# Redesigning a minibinder for adenylyl-sulfate kinase

The target is adenylyl-sulfate kinase from Candidatus Dojkabacteria.

Target sequence: MKISKPFCLWFTGLPSSGKTTTALALKDKFTESGINIVHLDGDVVRKGLNSDLGLSKEDREENNRRVIHVSEIVVGSGIPVISSFISPYKSTRDFAKLTIPNYIEVFVNTPLKECERRDVKGLYAKARAGEIKGLTGYDDPYEEPLAADIILDTVDHDLEENMIQIISFLRQQNFIN

Starting binder: SEEERREKLIEELKVLKQLFKEMGFEQFVNLLERVLDRLENNDFDSKSFTPETIKLFIDMLVDMAEQQIEAQ

The predicted pose of the binder on its target:
């Protein structure tokens, strides 16, 4: 498997939807093939690149702006990007689409009830207990993408099936061979 | 000036490239070479090629290199 043209796989979805799990599995597959790829994960970048930012709306917008510009630099230089962020606002994803060359939107379409059941980081439990506020999909909005390039079903499809769907899309569109 | 700041950042990118080469971080070297080639071709129309965004890119590379060192 080789890169024919660089791309950005921009993962969006609710907290605990499976975005990071899918993105990491995909990164591992590209790395095993000898492909140079950059993965920007929301939790990871907040430990370094965006460690100066809090959780306010303004800080979330600045977080997204930084990631979008970094992604453009990387993709514009011929190296593919995987971005695994909630990115709840259509305006943010529209800006990413306009800025990043070969932007591919991947909607990890896990229903809210299933995300709450999984509750991988305990965030929904904390929100129910009143320990946190502003959790996307709970007490803050998630603006569902209406025209994503790839829509993943994490309830009826396993991780391998979802990765095959992404890989097949990339081959069909001549991003990889 | 903005030109002076840009030239300073280009020099920082070259220093980083040499450091990563000495460390055997070939994937980061490859990315840096491509970014430097874009800068040499005056690809300034991108909103992502300001002194601010180049600094963010440098910070990202440093973070990724630190994570790789910690994983060893």

All structures and binding effects here are computed, not measured.

## L31F and F49Y

In the binder's second helix, L31 rests against target V74 and I79, while loop residue F49 meets target I73. Does making both mutations weaken or strengthen predicted binding?

It weakens it sharply, and the variant cannot be placed reliably. Extra bulk or a new hydroxyl may suit this hydrophobic patch poorly.

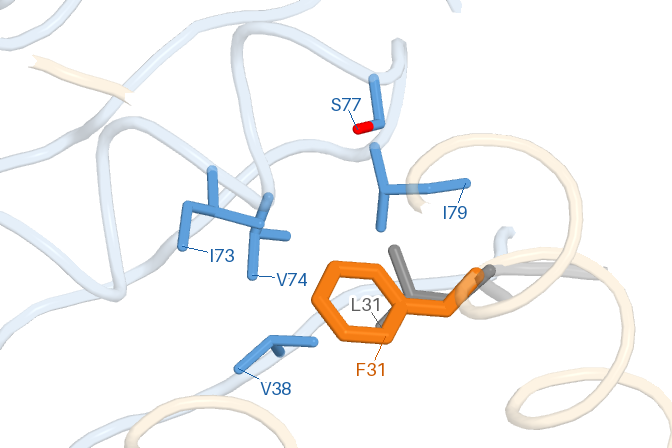
L31F on the earlier pose near target V74 and I79, with the old side chain gray, the new one orange and target residues blue. Only one of the repeated predictions is pictured each time, with dashes for its possible hydrogen bonds; the text follows the consensus of the predictions, so the two can differ.

## Q27K and E52W

Binder Q27 makes a backbone hydrogen bond to target N36, and E52, in the third helix, forms a salt bridge with target R65. Do these mutations reduce predicted binding?

Yes, greatly, leaving no dependable pose. Tryptophan cannot form a salt bridge, but the contacts cannot show which change matters.

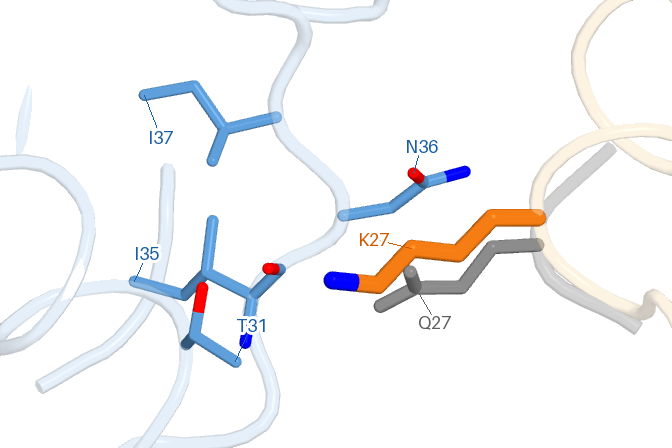
Q27K laid onto the earlier pose, near target I35, N36 and I37.

## Q27E and E52Y

Suppose the same binder positions, facing target N36 and R65, held glutamate and tyrosine. Would the predicted binder be poorer?

No, about as good, so the starting design stays. E27 keeps the backbone bond, and Y52 lies against R65 and hydrogen-bonds to it. The salt bridge appears replaceable.

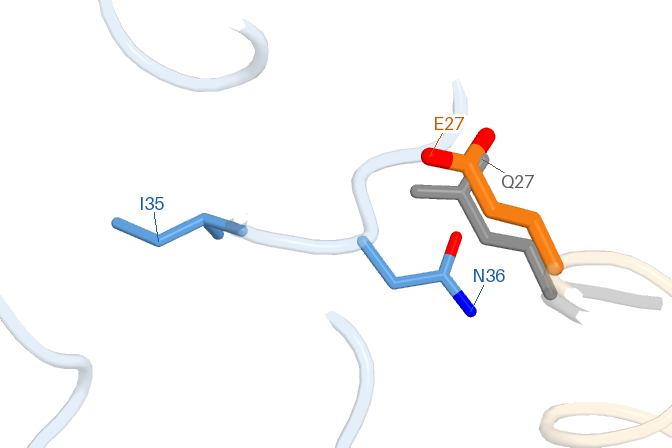
Q27E beside target I35 and N36.

## L32A, F57L and M60V

Binder L32 has no consistent target contact. In the third helix, F57 touches target I73 and V74, and M60 touches target L40 and V70. Is the modelled effect of shrinking all three enhancing, neutral or detrimental?

Enhancing, and this becomes the working design. L57 meets V70, V60 keeps L40, and A32 still makes no lasting contact. The pose shifts: binder Q27 leaves target N36 for G78 and I79, and binder F28 reaches N36. Smaller hydrophobic residues may let the helices settle better, though no single mutation can be credited.

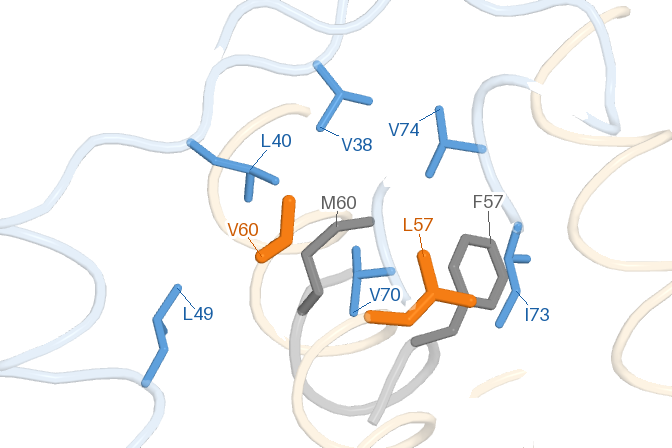
M60V and F57L with target L40, V70, I73 and V74.

## K55Y and L56M

Binder K55 makes no regular contact, whereas L56 nestles among target L49, R66, V67 and V70. Is this variant a predicted upgrade or downgrade?

A downgrade. Y55 only grazes L49, and M56 keeps the same partners. Binder T53 and V60 lose target H69 and L40, hinting at a disturbed fit along the helix.

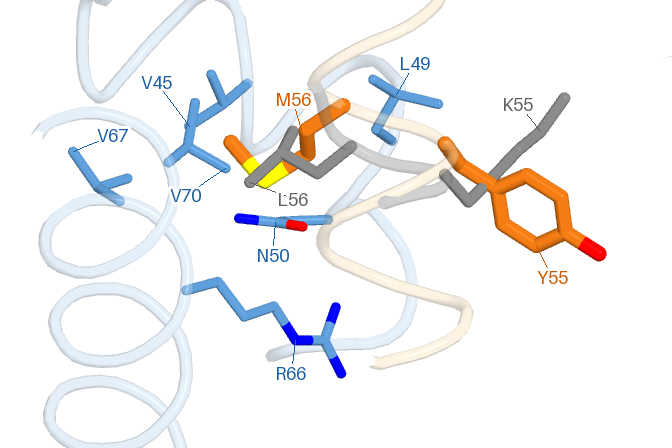
L56M and K55Y near target L49, R66, V67 and V70.

## Q27N and F28V

Binder Q27 hydrogen-bonds to the backbone of target G78 and touches I79; F28 spans target N36, V38 and I79. With both shortened, is the binder expected to bind more or less avidly?

Far less avidly, it seems, with no trustworthy pose. Valine probably cannot cover the surface the ring did, and asparagine may fall short too.

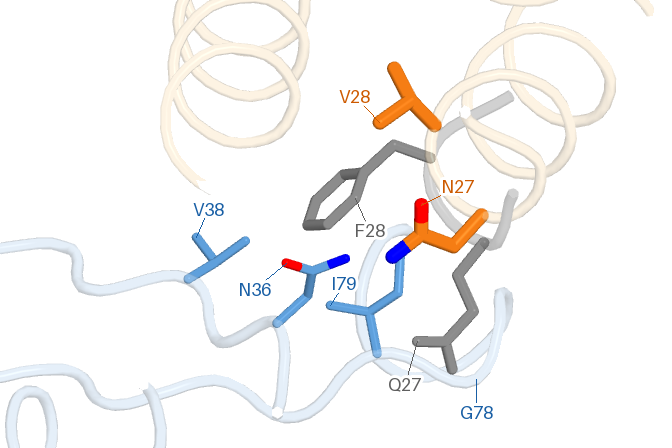
F28V and Q27N with target N36, V38, G78 and I79.

## E52Q and V60F

Binder E52 now leans on target R66, and V60 on target L40. Do these mutations weaken or strengthen computed binding?

They weaken it greatly. Q52 still touches R66, and F60 adds target V44 and V45, so more contact need not help. The ring may crowd the site, or the lost charge near arginine may matter.

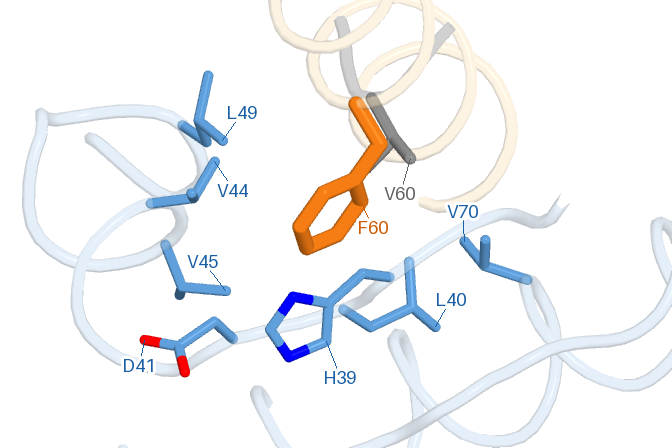
V60F near target L40, V44 and V45.

## F28L, R34D and L57K

Binder F28 covers target N36, V38 and I79, R34 hydrogen-bonds to target S77, and L57 touches target V70. Does this trio reduce predicted binding?

Yes, severely. The binder adopts a different pose, with L28 and D34 disengaged and K57 bonding to the backbone of target K97, L98 and I100. Lysine's charge plausibly disfavors the old hydrophobic site, though the other mutations could contribute.

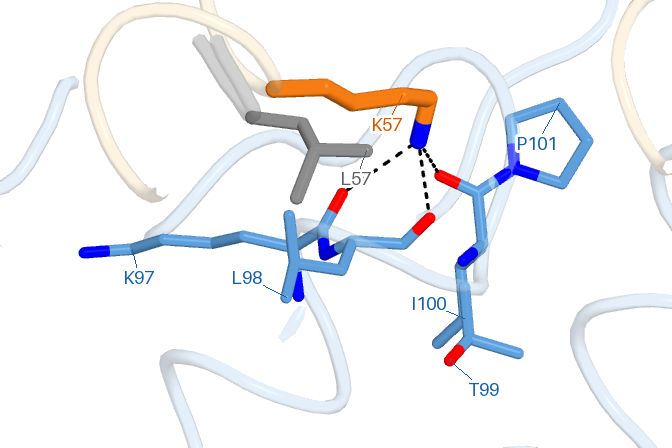
L57K near target K97, L98 and I100, with the old binder laid onto the new pose.

## Q27H, L31M and K47Q

Binder Q27 meets target G78 and I79, L31 meets target S77 and I79, and loop residue K47 bonds through its backbone to target R65. Suppose all three change: would the modelled binder be poorer?

Yes, much poorer. H27 only brushes N36 and I79, M31 sits against target V74 and I79, and Q47 keeps its bond. Binder F28 loses target V38. A looser fit here may outweigh contacts gained elsewhere.

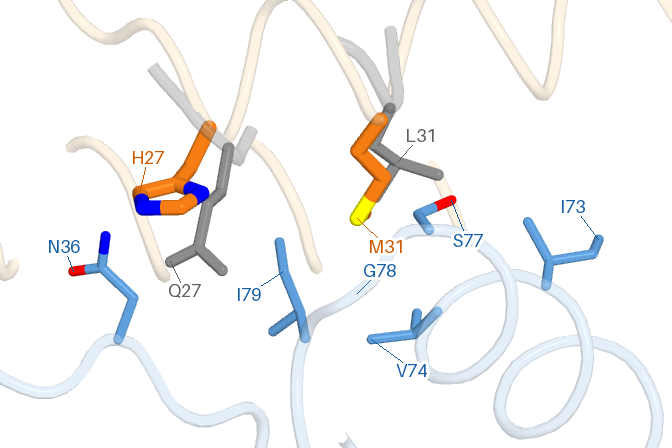
L31M and Q27H near target N36, V74, G78 and I79.

## T53I and Q67E

In the binder's third helix, T53 touches target H69 and Q67 hydrogen-bonds to target K27. How would you classify this pair's effect on predicted affinity?

Enhancing, making this the new working design. I53 reaches target R66 as well as H69, and E67 forms a salt bridge with K27. More nonpolar surface against arginine's stem and a complementary charge could both help.

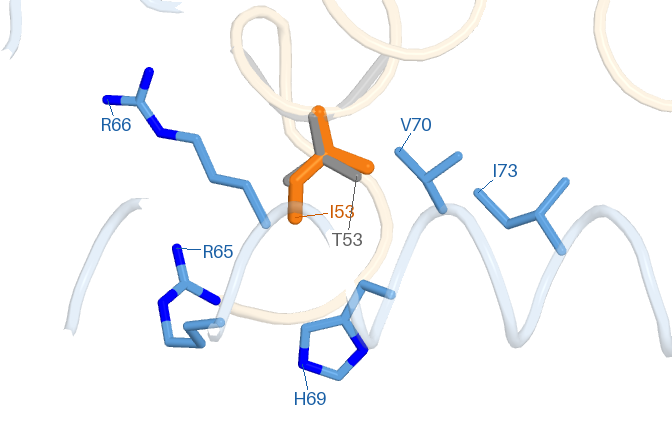
T53I beside target R66 and H69.

## F25M, E52G and L56M

Binder loop residue F25 touches target N36, E52 touches target R66, and L56 sits among target L49, N50, R66, V67 and V70. Is the variant a computed upgrade or downgrade?

A downgrade. M25 and G52 hardly reach their partners, M56 trades N50 for target V45, and binder V60 again loses target L40. Thinner contacts may be responsible, and glycine also tends to destabilize helices.

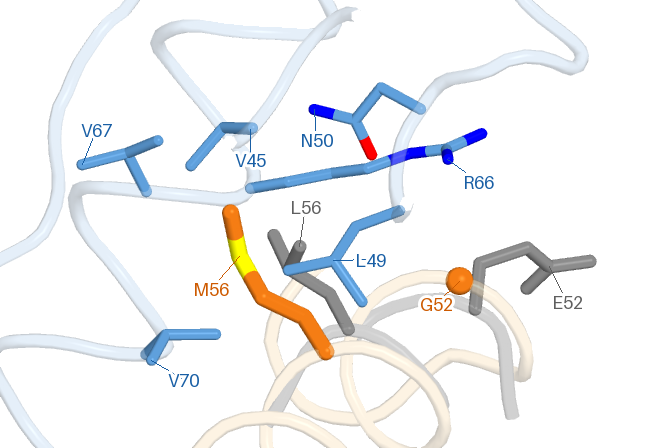
L56M and E52G near target V45, L49, N50 and R66.

## Q27K and K47P

Binder Q27 rests on target I79, and the backbone of K47 bonds to target R65. After these mutations, is predicted binding more or less avid?

Less avid, apparently. P47 keeps the bond, and binder K27 gains one to the backbone of target G78. However, binder L56 and V60 lose target V67 and L40, which may cost more than the new hydrogen bonds return.

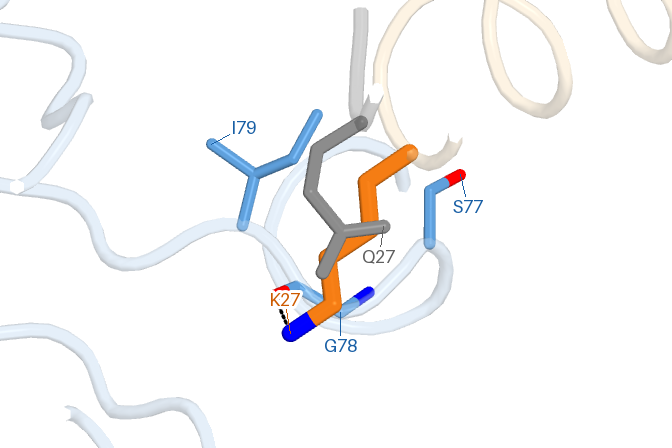
Q27K beside target S77, G78 and I79.

## I53V and L56I

Binder I53 meets target R66 and H69, while L56 lies between target L49, N50, R66, V67 and V70. Do these substitutions weaken or strengthen modelled binding?

Neither; it holds about steady, and the working design stays. V53 adds V70, while I56 retains only R66 and V70. This patch seems to accept more than one arrangement of branched hydrophobic residues.

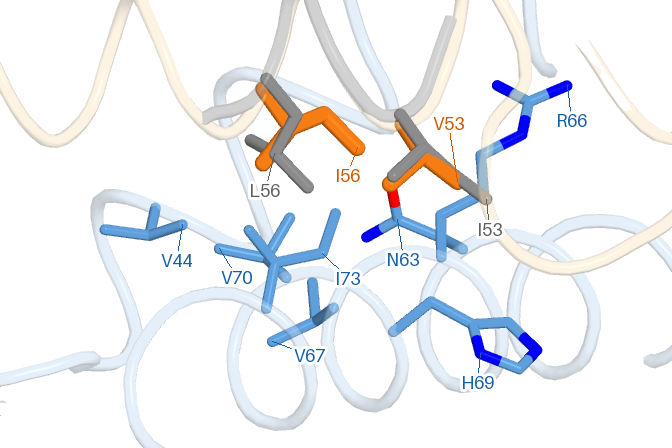
L56I and I53V with target R66, H69 and V70.

## K47P and E52G

Binder K47 and E52 contact target R65 and R66, respectively. Does pairing proline with glycine reduce expected binding?

Yes, drastically. P47 preserves the backbone bond, and G52 scarcely reaches R66. Those contacts don't explain so large a drop; altered backbone preferences around the loop and helix might.

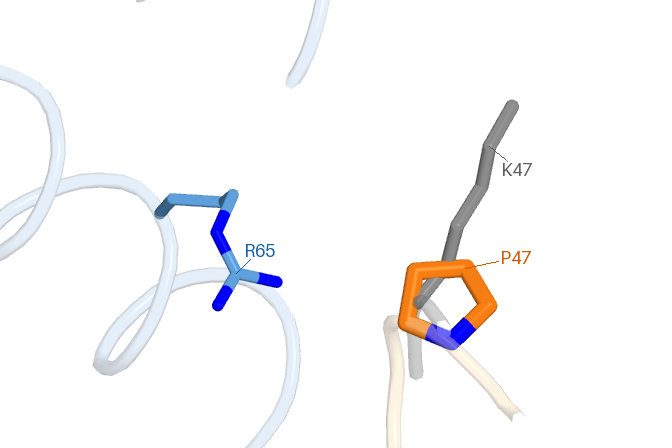
K47P beside target R65.

## K47P, L56M and D59A

Binder K47 bonds to target R65, L56 fills the site around target L49 and V70, and D59 touches L49. Suppose all three were mutated: would the predicted binder be poorer?

Yes, poorer. P47 and A59 keep their contacts, while M56 gains target V45 but loses N50 and V67. Binder R34 also loses its bond to target G76. Methionine may fit less well than leucine, though it is never tested alone.

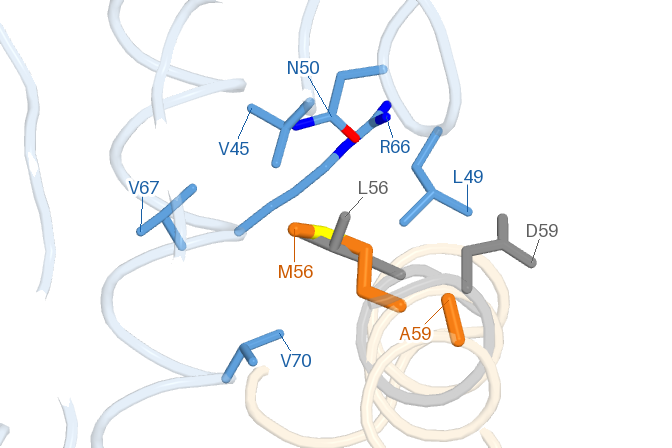
L56M and D59A near target V45, L49, N50 and V67.

## What this target wants

The best design carries L32A, T53I, F57L, M60V and Q67E. It is predicted to bind far better than the start, with a confidently modelled interface.

Final binder: SEEERREKLIEELKVLKQLFKEMGFEQFVNLAERVLDRLENNDFDSKSFTPEIIKLLIDVLVDMAEEQIEAQ

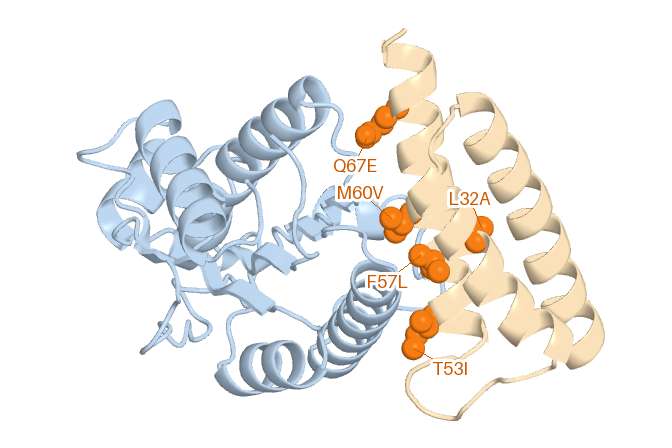
The final complex, with the target pale blue, the binder pale orange and changed side chains as orange spheres.

The predictions favor modest, branched hydrophobic residues along the binder's third helix: isoleucine or valine at 53, leucine or isoleucine at 56, leucine at 57 and valine at 60. These cover target L40, L49, R66, H69 and V70. On the second helix, they favor keeping aromatic F28 and aliphatic L31 around target I79.

Polar contacts frame this core. The favored design pairs binder E67 with target K27, R34 with the backbone of target G76, and the K47 backbone with target R65.

The predictions disfavor variants with phenylalanine at binder position 31 or 60, a smaller residue at 28, lysine at 57, methionine at 56, proline at 47 or glycine at 52. Each appears only alongside other mutations, so these are cautions rather than isolated effects.